The binder covers a patch of strands and loops on a TfoX N-terminal domain-containing protein from Hyphomicrobiales, where aromatic and other nonpolar side chains lie among a few charged ones. It is a nanobody, numbered sequentially along its chain, as is the target. All structures and all gains or losses in binding are computed, and none has been checked by experiment.

Target: MLSQGELDDLFCAFGPVRTRPMFGGGGLYADGLMFAIDVDDCIFLKADSSLAEELERRGCRRFAYLARGREVKLNFWSVPEDALDAPEEMARLAHAALAYARSVAEQKARSGKARSSRPHKPPR

Starting nanobody: QVQLVESGGGLVQAGGSLRLSCAASGYDIDYYGMGWYRQAPGKERELVAGISPTGSSTYYADSVKGRFTISRDNAKNTVYLQMNSLKPEDTAVYYCAAAKIDDPDNAYWGQGTQVTVSS

At the outset, CDR1 lies against target Y65, A67, R68 and V72, while framework and CDR3 side chains meet the target's P21–F23 stretch. CDR2 reaches target G24, D40 and Y65. CDR3 also covers target M34, F63, L74 and F76, and its D105 pairs with target R20. Each candidate carries substitutions in the nanobody and is compared with the parent, the leading design at that point.

The first candidate, P104L in CDR3, decreases predicted affinity. Proline rests on target M34, whereas leucine turns to M22 and F23, and the neighbouring binder D105 loses its salt bridge to target R20 and hydrogen bond to Y29. The proline ring probably holds the loop in a shape that supports those bonds.

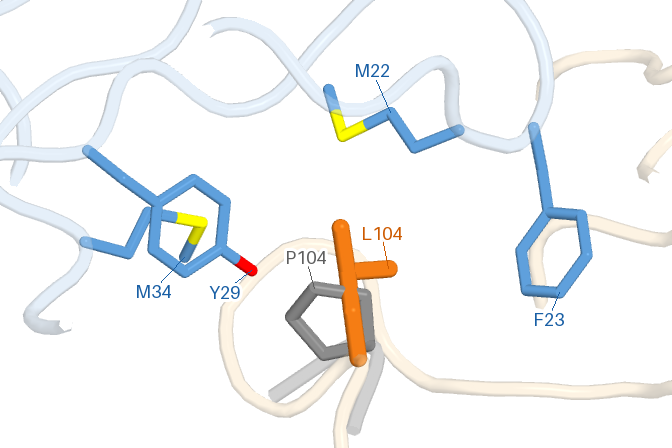
P104L near target M22, F23, Y29 and M34, with the old side chain gray, the new one orange and target residues blue. The close-ups each come from a single predicted structure, whose polar contacts are dashed; the text goes by what most predictions agree on, which may be fewer bonds.

With D28P in CDR1, predicted affinity increases, and this candidate becomes the parent. The salt bridge to target R68 disappears, but proline still lies against that arginine. An exposed ion pair is often worth little, and a stiffer loop may more than repay its loss.

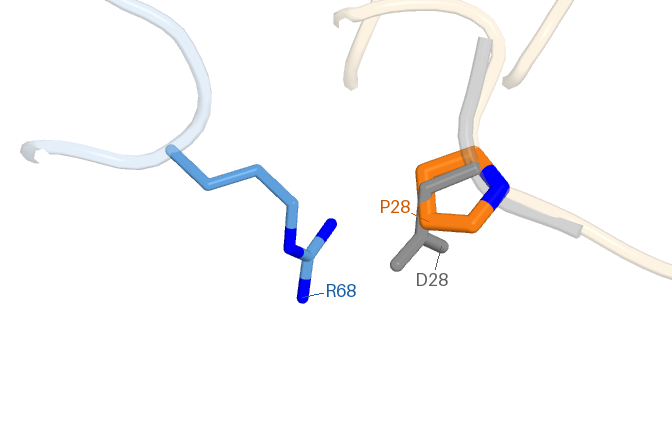
D28P beside target R68.

G35D/I101P/D103E leaves predicted affinity about the same and is not kept. Binder D35 hydrogen-bonds to the backbone of target F23, P101 trades target F63 for Y65 while keeping L74, and E103 loses a marginal contact with target K108. Framework contacts with target M22 and F23 also lapse, so gains and losses may cancel.

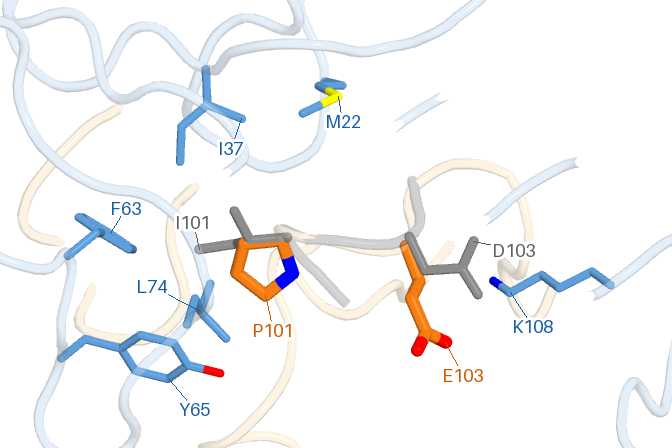
I101P and D103E with target M22, I37, F63, Y65, L74 and K108.

G50R in CDR2 brings a large decrease in predicted affinity. Glycine only grazes target F23 and G24; arginine lies along P21–F23 and bonds to the P21 backbone. However, binder Y37 and L47 lose target F23 and M22, respectively. The long, charged side chain seems to intrude on space the target loop needs.

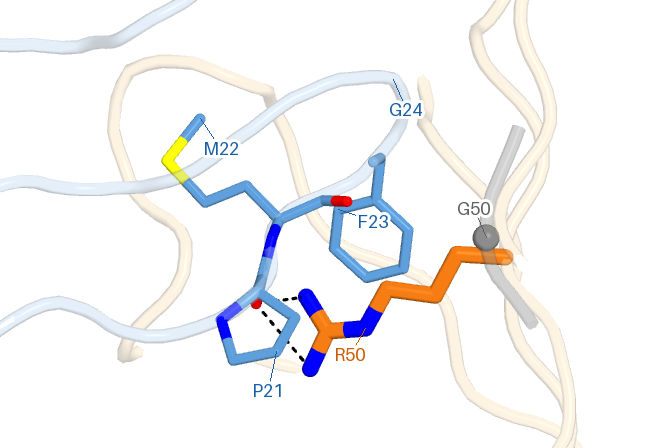
G50R against target P21, M22, F23 and G24.

Predicted affinity drops sharply with G33D/T58I. Aspartate presses against target F23, which glycine hardly reached, and isoleucine loses threonine's slight contact with target G24. Binder T54 leaves target Y65, and D105 loses its bond to target Y29. A carboxylate against a phenyl ring is a plausible liability, though neither substitution is tested alone.

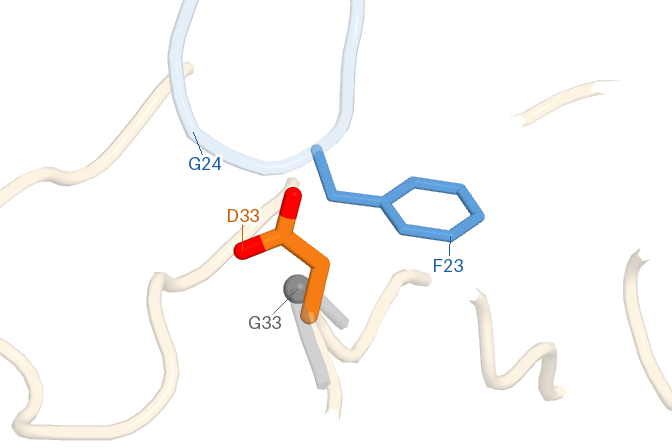
G33D near target F23 and G24.

G50A/D105R/Y108P also lowers predicted affinity greatly. No reliable binding geometry emerges, so the new contacts are unknown. Arginine replaces the acidic partner of target R20 with a like charge, but a methyl group beside target F23, or proline at the previously unengaged binder position 108, could also be responsible.

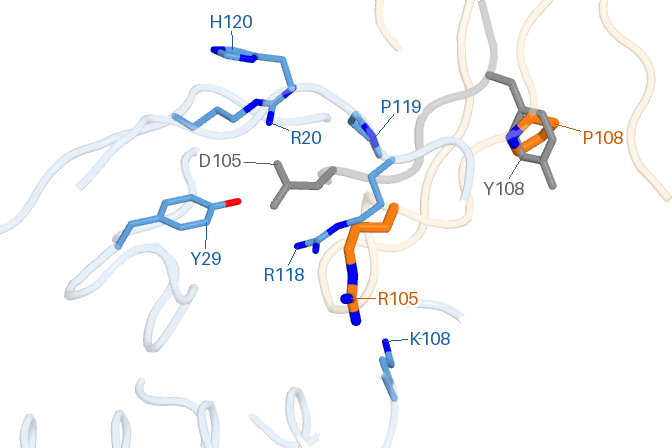
D105R and Y108P with target R20, Y29, K108 and P119.

G33S/D102E increases predicted affinity, and both substitutions pass into the new parent. Serine in CDR1 makes fuller contact with target F23 than glycine did, plausibly filling a small gap without adding charge. Glutamate in CDR3 keeps target F76 but gives up L74, and binder I101 gains target Y65. The credit cannot be divided between the pair.

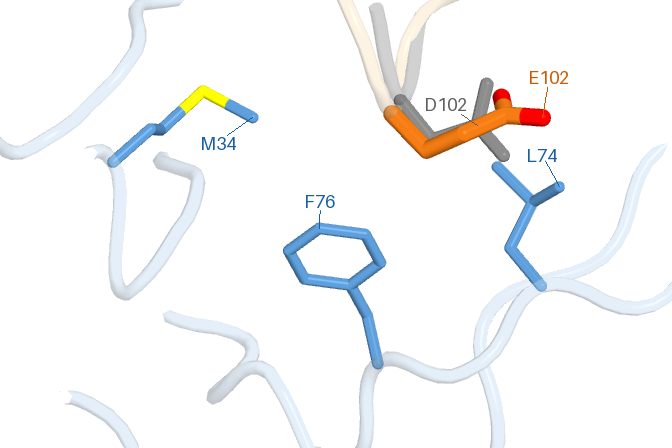
D102E near target M34, L74 and F76.

Y108R, at the end of CDR3, makes no appreciable difference to predicted affinity. Neither tyrosine nor arginine touches the target consistently, which fits the result, and the parent keeps tyrosine.

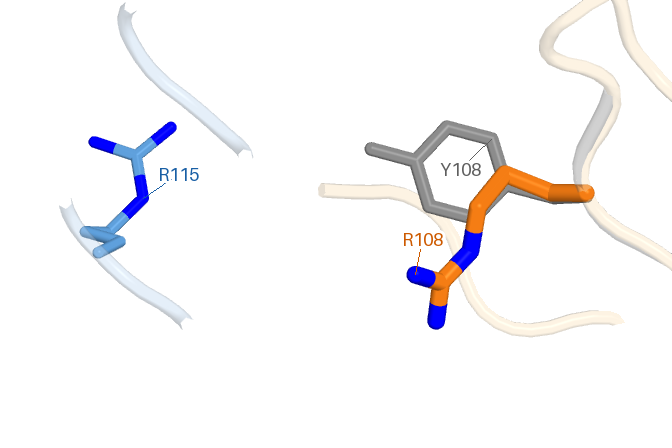
Y108R and target R115.

For P53F/K100F, the decrease in predicted affinity is large. Binder F53 adds target F63 to proline's contact with Y65, while F100, like lysine, finds no lasting partner. Meanwhile binder Y31 loses its backbone hydrogen bond with target Y65, T54 leaves that tyrosine, and I101 moves from target F63 to I37. The bulkier ring at 53 may be displacing its neighbours.

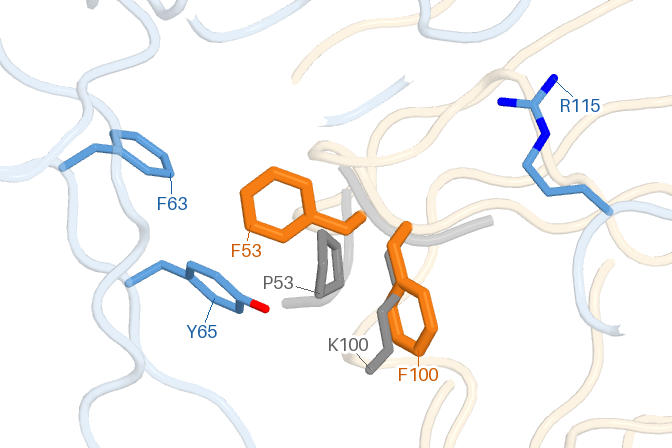
P53F and K100F with target F63, Y65 and R115.

Y31R in CDR1 decreases predicted affinity. The backbone hydrogen bond with target Y65 and the contact with V72 survive, but those with A67 and R68 go. Tyrosine's flat ring presumably suits that surface better than a flexible positive side chain beside the target's own arginine.

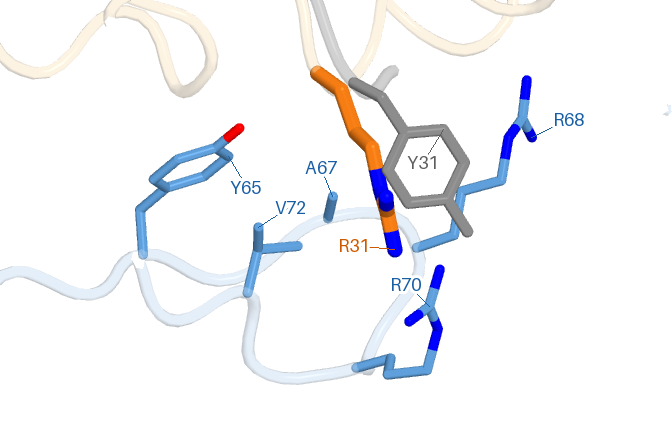
Y31R among target Y65, A67, R68, R70 and V72.

Predicted affinity holds steady with I51V/D105E, so the parent stays. Valine, like isoleucine, only brushes target F23. Glutamate preserves the salt bridge to target R20 and makes the hydrogen bond to Y29, suggesting that either acid can serve here.

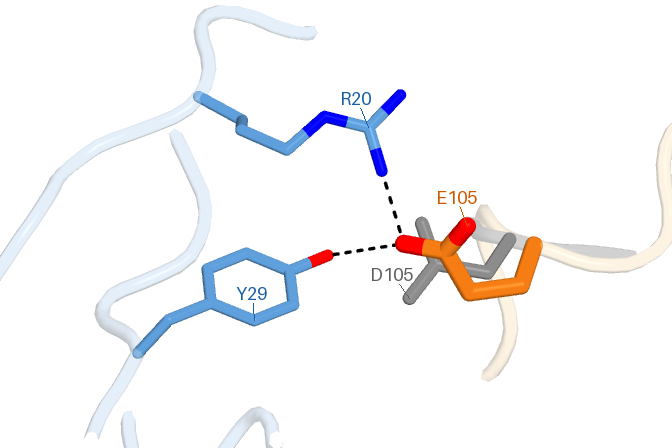
D105E with target R20 and Y29.

P28D/S33Y causes a steep fall in predicted affinity. Aspartate restores the salt bridge to target R68, and tyrosine takes over serine's contact with F23, but the nanobody shifts: its Y31 loses target V72 and the bond with Y65, and its T54 slides to target L66. Undoing the earlier proline probably costs something, and tyrosine may be too large for position 33.

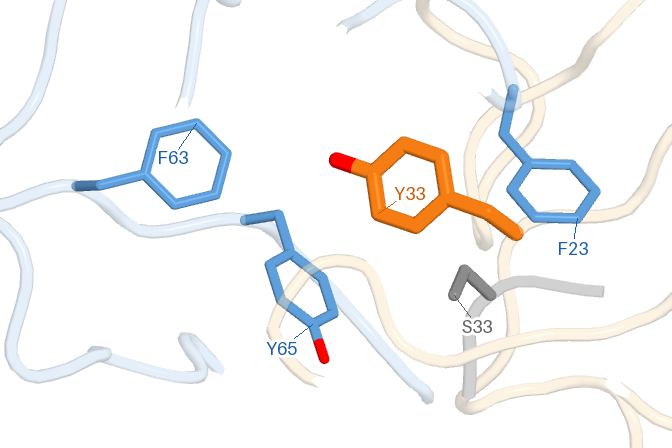
S33Y near target F23, F63 and Y65.

T58S in CDR2 leaves predicted affinity essentially unchanged and is set aside. Both residues merely skim the target loop around G24. Binder S52 and I101 pick up target F23, without evident benefit.

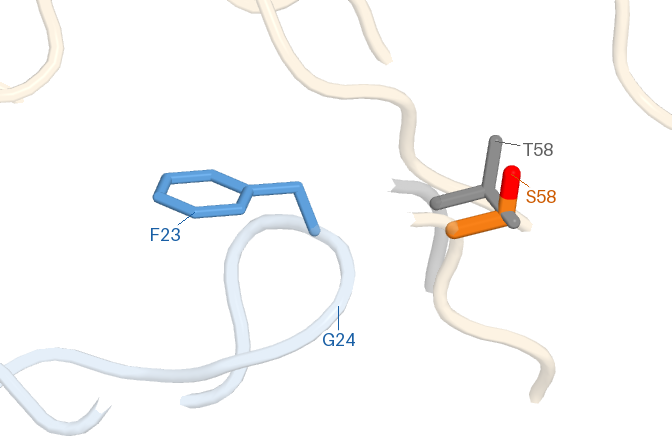
T58S beside target F23 and G24.

With S52R, also in CDR2, predicted affinity decreases. Serine scarcely reaches target F23, whereas arginine makes a main-chain hydrogen bond with it, bonds to the G24 backbone and touches V39. These added contacts do not explain the loss, though confining a long, charged side chain may cost more than they return.

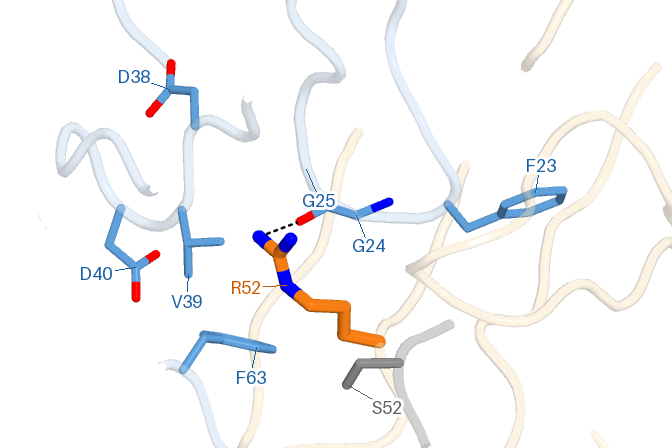
S52R with target F23, G24, V39 and D40.

T58I/K100Y/Y108W increases predicted affinity and becomes the parent. The nanobody settles differently, with I58 forming a backbone-to-backbone hydrogen bond to target G24. Binder Y100 and W108, at positions previously without stable partners, both meet P119 in the target's tail; aromatic rings are good partners for proline. Binder S57 also bonds to the target G24 backbone, and S52 and I101 engage target F23. No substitution is isolated, and I58 made no such bond alongside G33D, so its role seems to depend on context.

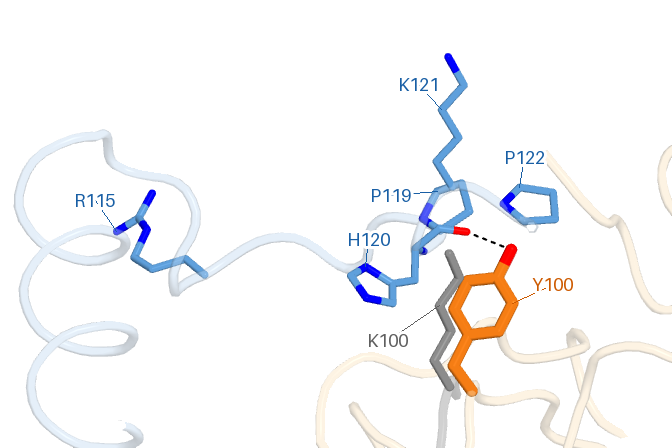
K100Y near target R115, P119, H120, K121 and P122.

S52N/S57T/D103S sharply decreases predicted affinity. Asparagine moves from target F23 to G24; threonine keeps the bond to target D40 but loses F23 and the G24 backbone bond; serine at 103 loses a faint contact with target K108. As the nanobody repositions, its Y59 and I101 leave target F23, although other residues gain it. The small CDR2 serines may fit this loop better.

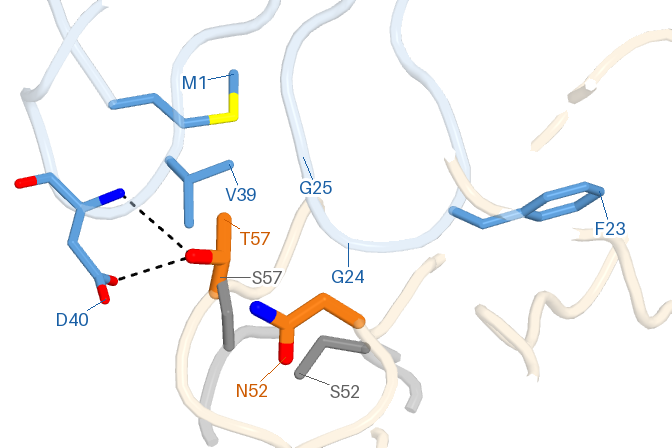
S57T and S52N with target F23, G24, V39 and D40.

Predicted affinity falls far with G50M/I51W/E102K, and the complex cannot be modelled with confidence. In the parent, binder G50 and I51 lie at the edge of target M22 and F23, and E102 rests on target F76. Crowding at 50 would fit the earlier candidates, but the tryptophan and the charge reversal are also suspects.

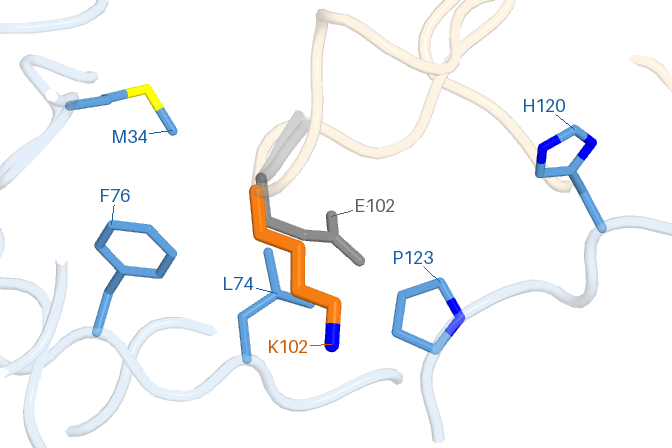
E102K near target M34, L74 and F76.

P53K/I58M produces a large decrease in predicted affinity, again without a dependable model of the complex. The parent's P53 contacts target Y65, and its I58 bonds to the target G24 backbone. Methionine could in principle make that main-chain bond, so losing proline's compact, rigid ring is a reasonable but unproven explanation.

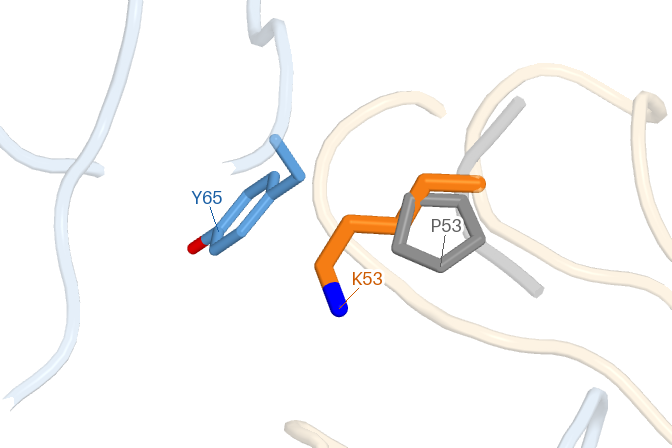
P53K beside target Y65.

The best design overall carries D28P/G33S/T58I/K100Y/D102E/Y108W. Its predicted affinity is far higher than that of the starting nanobody, and its interface is modelled with confidence.

Final nanobody: QVQLVESGGGLVQAGGSLRLSCAASGYPIDYYSMGWYRQAPGKERELVAGISPTGSSIYYADSVKGRFTISRDNAKNTVYLQMNSLKPEDTAVYYCAAAYIEDPDNAWWGQGTQVTVSS

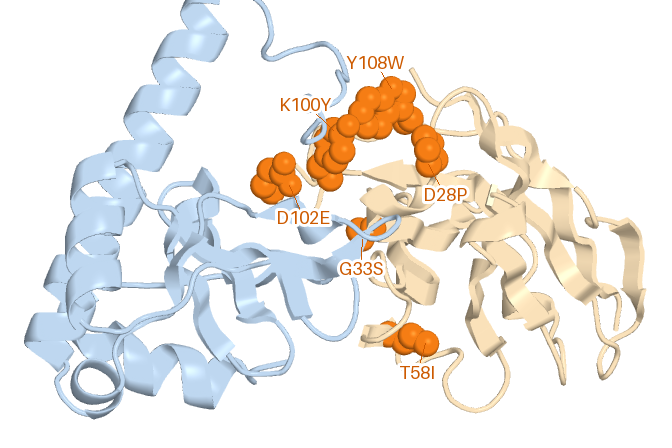
The final complex, with the target pale blue, the binder pale orange and side chains that differ from the start as orange spheres.

The predictions favor a binder that fits closely around the target's P21–G24 loop, especially F23. That means small, uncharged residues at binder 33, 52 and 57, glycine at 50, nonpolar contact from L47, Y59 and I101, and backbone hydrogen bonds to target G24. On the target's Y65–V72 segment, they favor tyrosine at binder 31 and proline at 28 and 53. In CDR3, they favor proline at 104 against target M34, an acid at 105 for target R20 and Y29, and glutamate at 102 against target F76. Aromatics at 100 and 108 facing target P119 are also favored, though supported only in combination.

The substitutions to avoid, by these predictions, are arginine at binder 31, 50 or 52 and leucine at 104. Bulk or charge at 33 and 53 and a positive charge at 105 are also suspect, on evidence from combined changes. Extra contacts around target F23 do not by themselves raise predicted affinity, and the fit of the surrounding loops appears to matter more.